# Nanobody mutants against phosphoribosyl-ATP pyrophosphatase

Target, phosphoribosyl-ATP pyrophosphatase from Gammaproteobacteria: MQDTSSQSSSSQPSSSQPTSAEQSILDALAEVLRQRRHAAPEDSYVAALHHKGLNKILEKVGEEATETLLAAKDAEHGTETQRHALVAETADLWFHSLVMLSHLNMDHQPVLDELARRFGISGHVEKSARSQ

Starting nanobody binder (numbered sequentially, as is the target): QVQLVETGGGSVQAGDSLTLSCAASERLSFLSVLGWYRQVPGKEREPVAALAYYSGSTNYADSVEGRFTISRDNAKNTMYLRMSSLKPEDTAVYYCAAKSLDNYNRDFNYWGQGTQVTVSS

Backbone model:
């Protein structure tokens, strides 16, 4: 028996949860979506969508948006199952929106940057940066 | 296309421990769920353990809870199944499986070829 478990400085929490070094799910998803743009359509759902073209992708986005709205109405005074369904439909909408962006050579980052600019932690973030 | 390759199977005695490994050809962070299944000849594959990569949640079949542990090593792109207190009824071919992030609408879409575990009494 051997063990070297170095352990544990005592200041560490007992939780060994994901550290900040792990890749975020949005970053990982964006990278996978980029890799699948050129994959064979028979090997990847995402590649098949790209092969069918932008109009098909937009059709999926619209379908998921509608399903999300219907699920939200169901969840307003609904059960926990209906609330879970809303989460699932919202995830489907986000997924296909990211496929749309990927088809147009973008990922999630410009969207996050736009949200950050609108809700900027400093209230004067972009007021004067225009003249360049 | 993700390839998964299991190693670590073999024959052991009841009560022994054994660790299975599954090496993936892509980073594990591109996989939303990692799992182990097993199959006894003549029966359907059954789930053994699963790990949701981003939440860290694990789920185990009732028959192995408390005895088996699924884990991963991101630097090696490898997941593991540590099996302790093995019983003859754990004898089966064990398969690793994964679901990629871009295959959101489907269940597990990548499977290894299987490794045999035999537990003698």
């Amino acid at each position: 028996m051997q063990d070297t478990s170095s352990q544990s400085s005592s200041s560490q929490p007992s939780s060994s949860q994901p550290t900040s070094a792990e890749q975020s799910i949005l970053d990982a998803l964006a990278e996978v979506l980029r890799q699948r743009r050129h994959a064979a359509p028979e090997d990847s759902y995402v590649a098949a969508l790209h092969h069918k073209g932008l109009n098909k992708i937009l059709e999926k986005v619209g379908e998921e948006a509608t399903e999300t709205l219907l699920a939200a109405k169901d969840a307003e005074h609904g059960t926990e199952t209906q609330r879970h369904a809303l989460v699932a439909e919202t995830a489907d909408l986000w997924f296909h929106s990211l496929v749309m962006l990927s088809h147009l050579n973008m990922d999630h980052q410009p969207v996050l940057d736009e949200l950050a600019r609108r809700f900027g932690i400093s209230g004067h973030v972009e007021k004067s940066a225009r003249s360049q | 296309q993700v390839q998964l390759v299991e190693t670590g199977g073999g024959s052991v005695q009841a009560g022994d421990s054994l660790t299975l490994s599954c090496a993936a050809s892509e980073r594990l962070s591109f996989l939303s769920v990692l799992g182990w299944y097993r199959q006894v000849p003549g029966k359907e594959r059954e789930p053994v353990a699963a790990l949701a990569y981003y939440s860290g949640s694990t789920n185990y079949a009732d028959s192995v809870e408390g005895r088996f542990t699924i884990s991963r090593d991101n630097a090696k792109n490898t997941m593991y199944l540590r099996m302790s207190s093995l019983k003859p009824e754990d004898t089966a071919v064990y398969y690793c499986a994964a679901k990629s992030l871009d295959n959101y609408n489907r269940d597990f879409n990548y499977w290894g070829q299987g490794t045999q575990v035999t537990v003698s009494s």

All structures and binding outcomes here are computed predictions, not experimental observations.

## p.Ser29Pro + p.Asp102Asn

In the starting binder, the first working design, CDR1 Ser29 hydrogen-bonds to target Gln23. CDR3 Asp102 touches target Val32, forms a salt bridge with Arg36 and hydrogen-bonds to Ser44. Together, the changes push predicted binding sharply downward. The mutant cannot be placed reliably on the target. Proline restricts the backbone and asparagine removes a charge; either could be responsible.

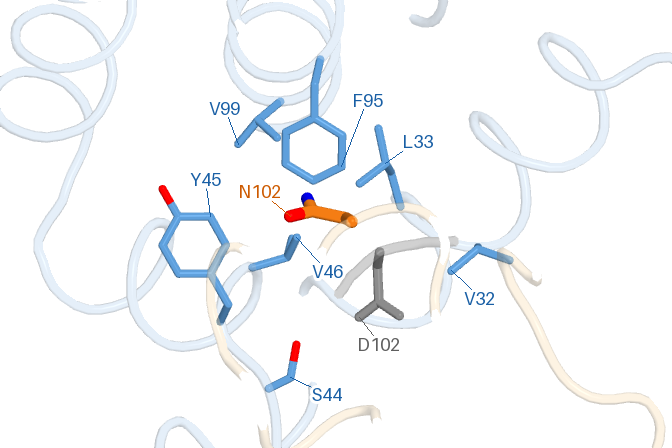
p.Asp102Asn overlaid on the earlier pose near target Val32, Ser44 and Phe95, with the old side chain gray, the new one orange and target residues blue. Only one of the repeated predictions is pictured each time, with dashes for its possible hydrogen bonds; the text follows the consensus of the predictions, so the two can differ.

## p.Phe30Gln + p.Leu101Phe + p.Asn105Arg

Binder Phe30 (CDR1) rests against target Ala28, Glu31 and Val32, and Leu101 (CDR3) against Ile25, Ala28 and Leu29; binder Asn105 has no lasting contact. The changes yield a binder predicted to grip far less firmly than the working design. Its placement is uncertain. Polar glutamine or bulky phenylalanine may suit this largely nonpolar helix face poorly, but no change is isolated.

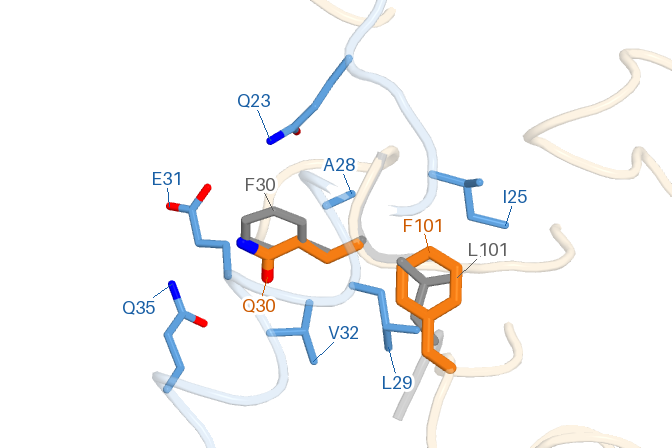
p.Leu101Phe and p.Phe30Gln overlaid on the earlier pose near target Ile25, Ala28, Leu29 and Val32.

## p.Ser29Asp

This change replaces the binder serine that hydrogen-bonds to target Gln23. The mutant is predicted to engage the target about as strongly as the working design and is not retained. Asp29 only grazes target Ala28, suggesting that the hydrogen bond contributes little.

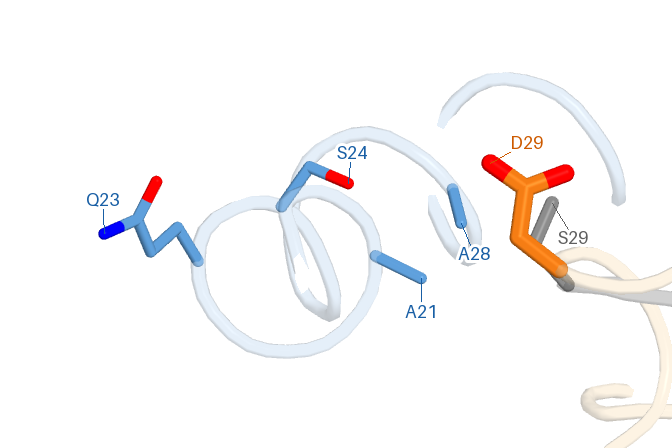
p.Ser29Asp near target Gln23, Ser24 and Ala28.

## p.Tyr54Arg

Binder Tyr54, in CDR2, lies against target Ile25. Arginine here pushes predicted binding downward. No dependable pose emerges; a flexible, charged side chain probably covers isoleucine less well than an aromatic ring.

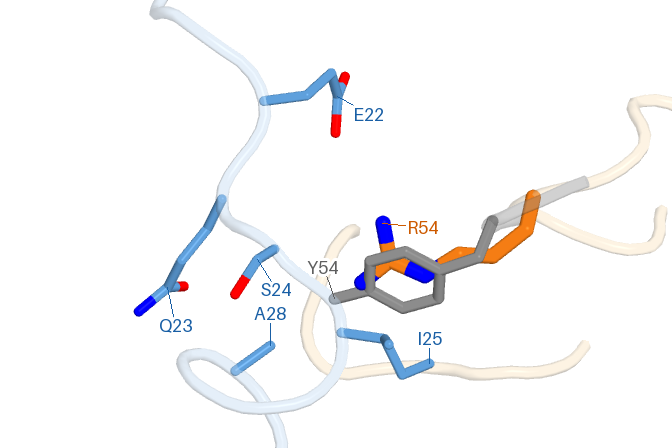
p.Tyr54Arg near target Gln23, Ser24 and Ile25.

## p.Tyr54Val

Valine replaces the same binder ring beside target Ile25. The result is a looser predicted grip than the working design's. The pose is again unresolved. Nonpolar character alone seems insufficient, perhaps because valine is too short.

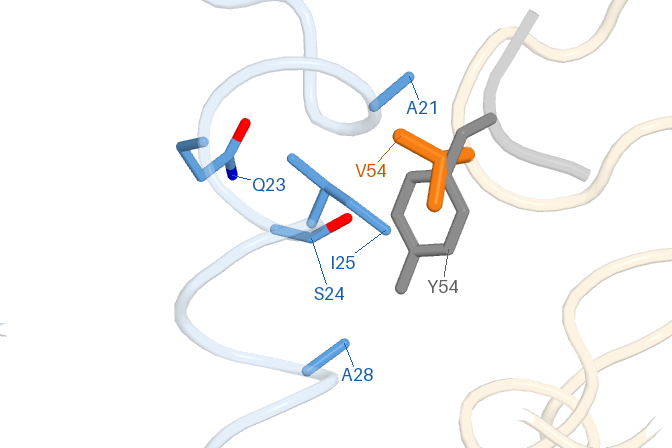
p.Tyr54Val near target Ser24, Ile25 and Ala28.

## p.Leu101Arg + p.Tyr104Gln

In the binder's CDR3, Leu101 meets target Ile25, Ala28 and Leu29, while Tyr104 meets Asp92 and Phe95. The mutant is predicted to engage far less strongly than the working design. It has no credible placement. Both changes put polar groups against hydrophobic residues, a plausible cost that cannot be divided between them.

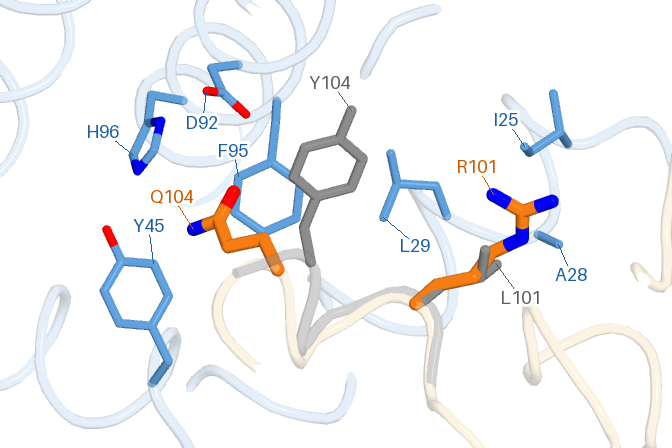
p.Leu101Arg and p.Tyr104Gln overlaid on the earlier pose near target Ile25, Leu29, Asp92 and Phe95.

## p.Leu101Val

This change shortens the binder leucine facing target Ile25, Ala28 and Leu29. Predicted binding moves essentially nowhere, so the starting design stays. The binder repositions, and Val101 contacts target Leu29 and Val32. A smaller aliphatic group apparently still finds nonpolar partners along the helix.

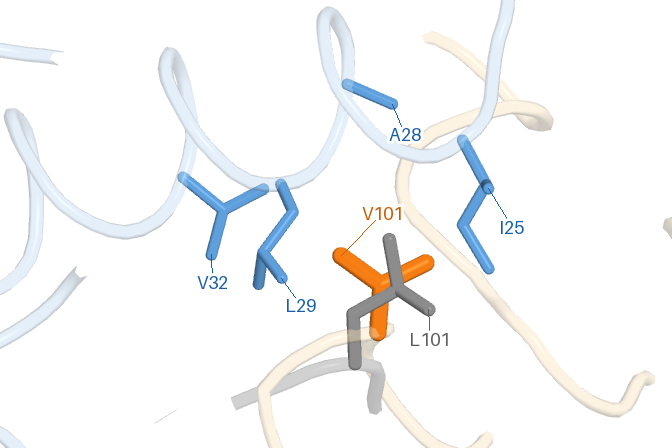
p.Leu101Val near target Ile25, Ala28, Leu29 and Val32.

## p.Tyr54Trp + p.Tyr104Ile

Binder Tyr54 touches target Ile25, and binder Tyr104 touches Asp92 and Phe95. The pair yields a firmer predicted grip, and the mutant becomes the working design.

In a shifted pose, Trp54 spreads across target Pro18, Gln23, Ser24, Ile25 and Ala28. Ile104 meets target Tyr45 and Phe95, and binder Asp102 also reaches Phe95. Binder Arg27 loses its salt bridge to target Glu31, and binder Ser29 its hydrogen bond to Gln23. Broader packing may outweigh these losses, although credit belongs to the pair.

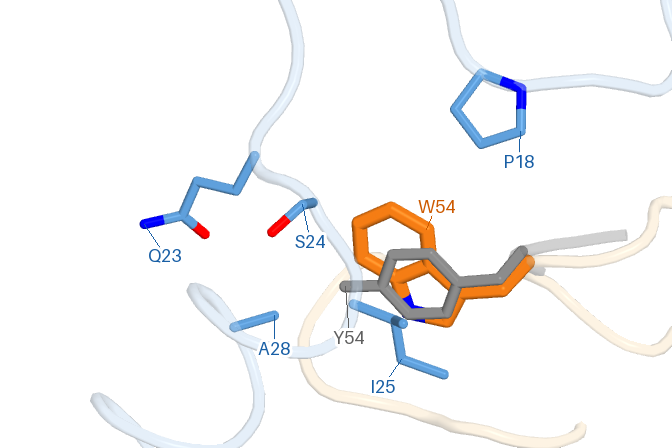
p.Tyr54Trp near target Pro18, Gln23, Ser24, Ile25 and Ala28.

## p.Trp54Phe

Binder Trp54 covers target Pro18, Gln23, Ser24, Ile25 and Ala28. With phenylalanine, predicted engagement is weaker than in the working design. The pose moves and Phe54 keeps only Ser24 and Ile25, although binder Arg27 regains target Glu31. Tryptophan's larger ring surface therefore appears to matter.

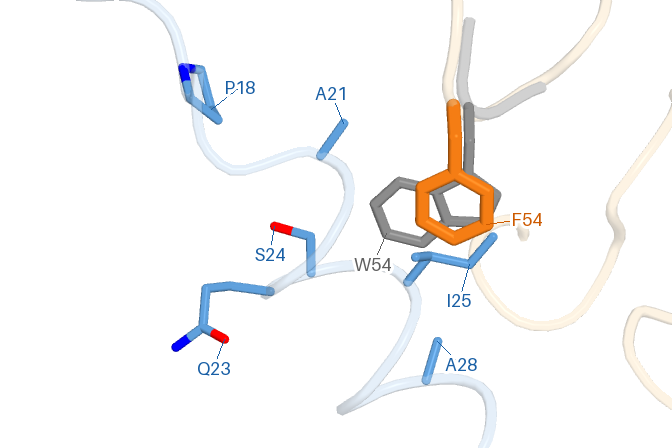
p.Trp54Phe near target Ser24, Ile25 and Ala28.

## p.Phe30Leu + p.Ser100Trp + p.Asn103Ser

Binder Phe30 lies on target Ala28, Glu31 and Val32. In CDR3, binder Ser100 skims target Arg36, and Asn103 has no persistent partner. The changes push predicted binding upward, and all are carried forward.

The pose adjusts: Leu30 keeps the phenylalanine's partners, Trp100 settles against target Val32 and Arg36, and binder Asp102 gains target Leu33. Ser103 forms no stable contact. An indole can cover valine and stack against arginine, a plausible source of the gain, but it is not tested alone.

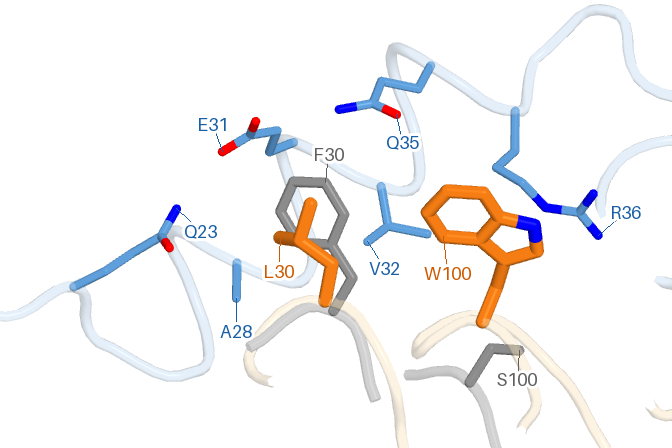
p.Phe30Leu and p.Ser100Trp near target Ala28, Glu31, Val32 and Arg36.

## p.Leu101Arg

Binder Leu101 now sits against target Ala28, Leu29 and Val32. Arginine yields a far weaker predicted grip than the working design's. No reliable pose is found. Since valine was tolerated earlier, the likely problem is forcing a long, charged group into a hydrophobic patch.

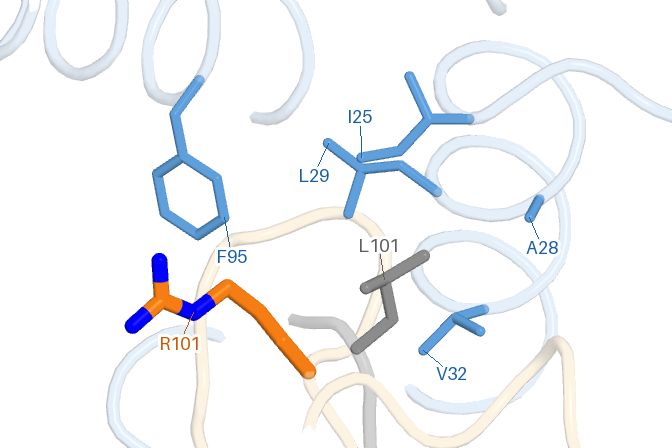
p.Leu101Arg overlaid on the earlier pose near target Ala28, Leu29 and Val32.

## p.Ala52Ser

Binder Ala52, in CDR2, makes no sustained target contact. The mutant is predicted to engage more strongly and becomes the working design. Ser52 also stays off the target, so contacts do not explain the gain.

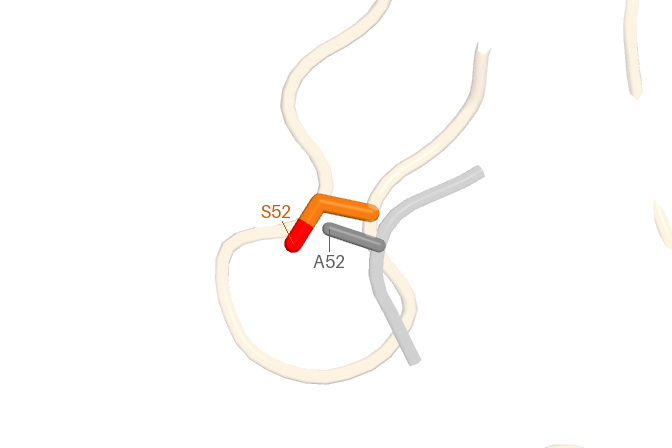
p.Ala52Ser, with no target residue close enough to draw.

## p.Arg106Val + p.Asp107Tyr

In the binder's CDR3, Arg106 brushes target Tyr45, while Asp107 lies against Ser44 and Tyr45 and hydrogen-bonds to the Tyr45 backbone. The pair pushes predicted binding steeply downward. Neither new residue holds a target contact, and binder Leu101 loses target Val32, although binder Tyr110 gains a hydrogen bond to target Arg36. Losing the aspartate's backbone anchor may be the main cost, but the changes are not separated.

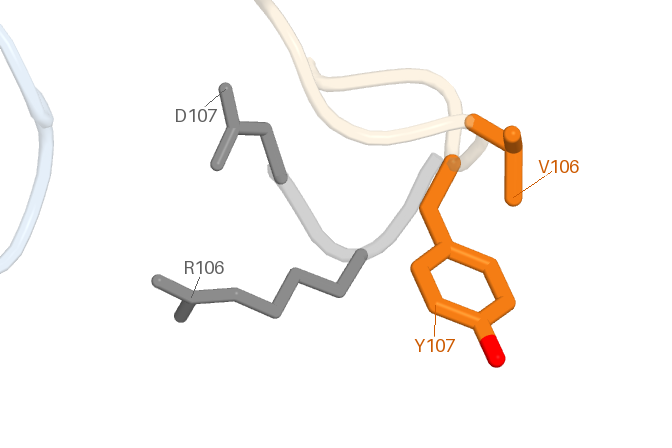
p.Asp107Tyr and p.Arg106Val, with the earlier binder overlaid on the new pose and no target residue close enough to draw.

## p.Trp54Leu + p.Asp102Glu + p.Ser103Arg

Binder Trp54 contacts target Ser24, Ile25 and Ala28. Binder Asp102 lies among target Val32, Leu33, Val46 and Phe95 and pairs with Arg36, which binder Ser103 grazes. The changes yield a binder expected to grip far less firmly than the working design. Its pose is undetermined. Reduced coverage at 54, crowding at 102 or repulsion between Arg103 and target Arg36 could each contribute.

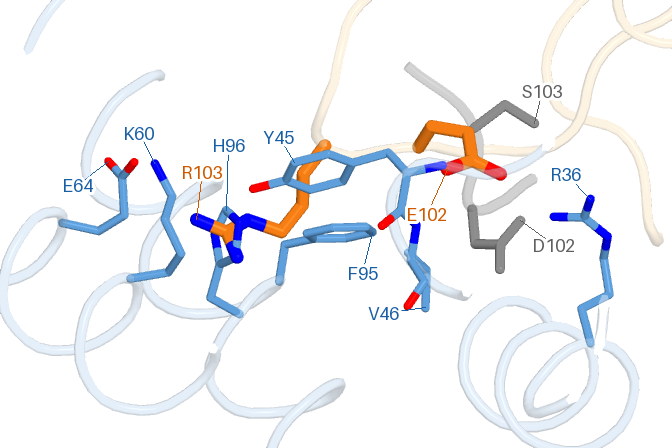
p.Asp102Glu and p.Ser103Arg overlaid on the earlier pose near target Arg36, Val46 and Phe95.

## p.Asn109Thr

Binder Asn109, in CDR3, has no regular target partner. The mutant is predicted to engage more strongly and becomes the working design. Thr109 has no such partner either, and binder Asp102 loses its salt bridge to target Arg36. The contacts leave the gain unexplained.

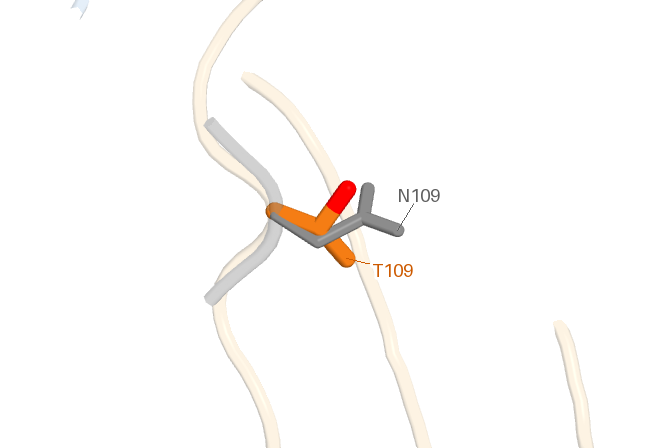
p.Asn109Thr, with no target residue close enough to draw.

## p.Leu30Phe + p.Trp54Tyr

These changes restore starting residues where binder Leu30 touches target Ala28, Glu31 and Val32, and Trp54 touches Gln23, Ser24, Ile25 and Ala28. They push predicted binding far below that of the working design. Phe30 keeps the same partners, but Tyr54 retains only Ile25, while binder Asp102 recovers its contact and salt bridge with target Arg36. Reduced coverage at 54 fits the p.Trp54Phe result, though position 30 may also contribute.

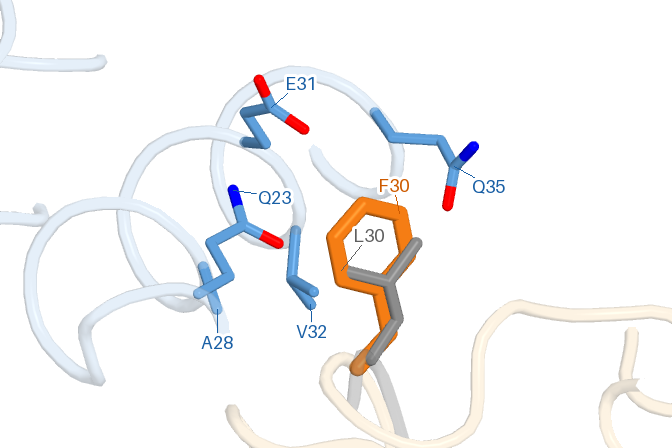
p.Leu30Phe near target Ala28, Glu31 and Val32.

## The resulting design

The best design carries p.Phe30Leu + p.Ala52Ser + p.Tyr54Trp + p.Ser100Trp + p.Asn103Ser + p.Tyr104Ile + p.Asn109Thr. It is predicted to bind far better than the starting nanobody, with a confidently modelled interface.

Its sequence: QVQLVETGGGSVQAGDSLTLSCAASERLSLLSVLGWYRQVPGKEREPVAALSYWSGSTNYADSVEGRFTISRDNAKNTMYLRMSSLKPEDTAVYYCAAKWLDSINRDFTYWGQGTQVTVSS

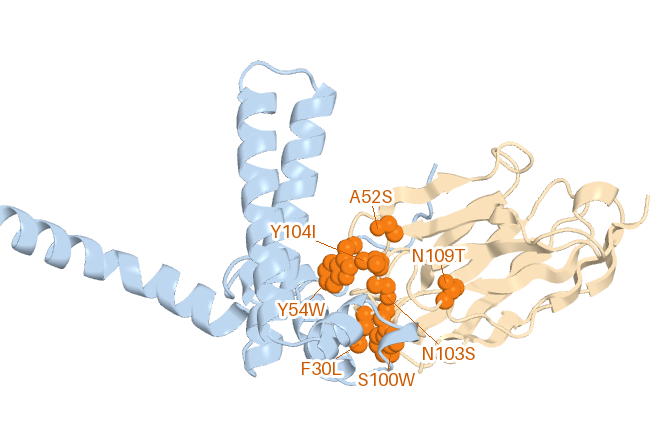
The final complex, with the target pale blue, the binder pale orange and side chains that differ from the start as orange spheres.

## What the predictions favor

The predictions favor broad coverage of the target helix face from Ile25 to Arg36. Binder position 54 does best with tryptophan, spanning target Gln23, Ser24, Ile25 and Ala28. Position 101 suits an aliphatic side chain against target Leu29 and Val32. Binder Leu30 and Trp100 extend the coverage to target Glu31 and Arg36, and Ile104 meets target Tyr45, although each entered alongside other changes.

Binder Asp102 nestles among target Val32, Leu33, Val46 and Phe95, while binder Asp107 and Phe108 hydrogen-bond to the target backbone at Tyr45 and Asp43, respectively. Every mutant replacing either aspartate fares far worse in prediction, always with other changes present, so keeping both is the cautious choice. Binder Ser52 and Thr109 are favored for reasons the contacts do not reveal.

The predictions disfavor arginine at binder position 54 or 101 and smaller side chains at 54. Salt bridges alone are a poor guide: binder Arg27 pairs with target Glu31 in the final design, yet predicted binding improves in mutants that lose either this bridge or the one to target Arg36.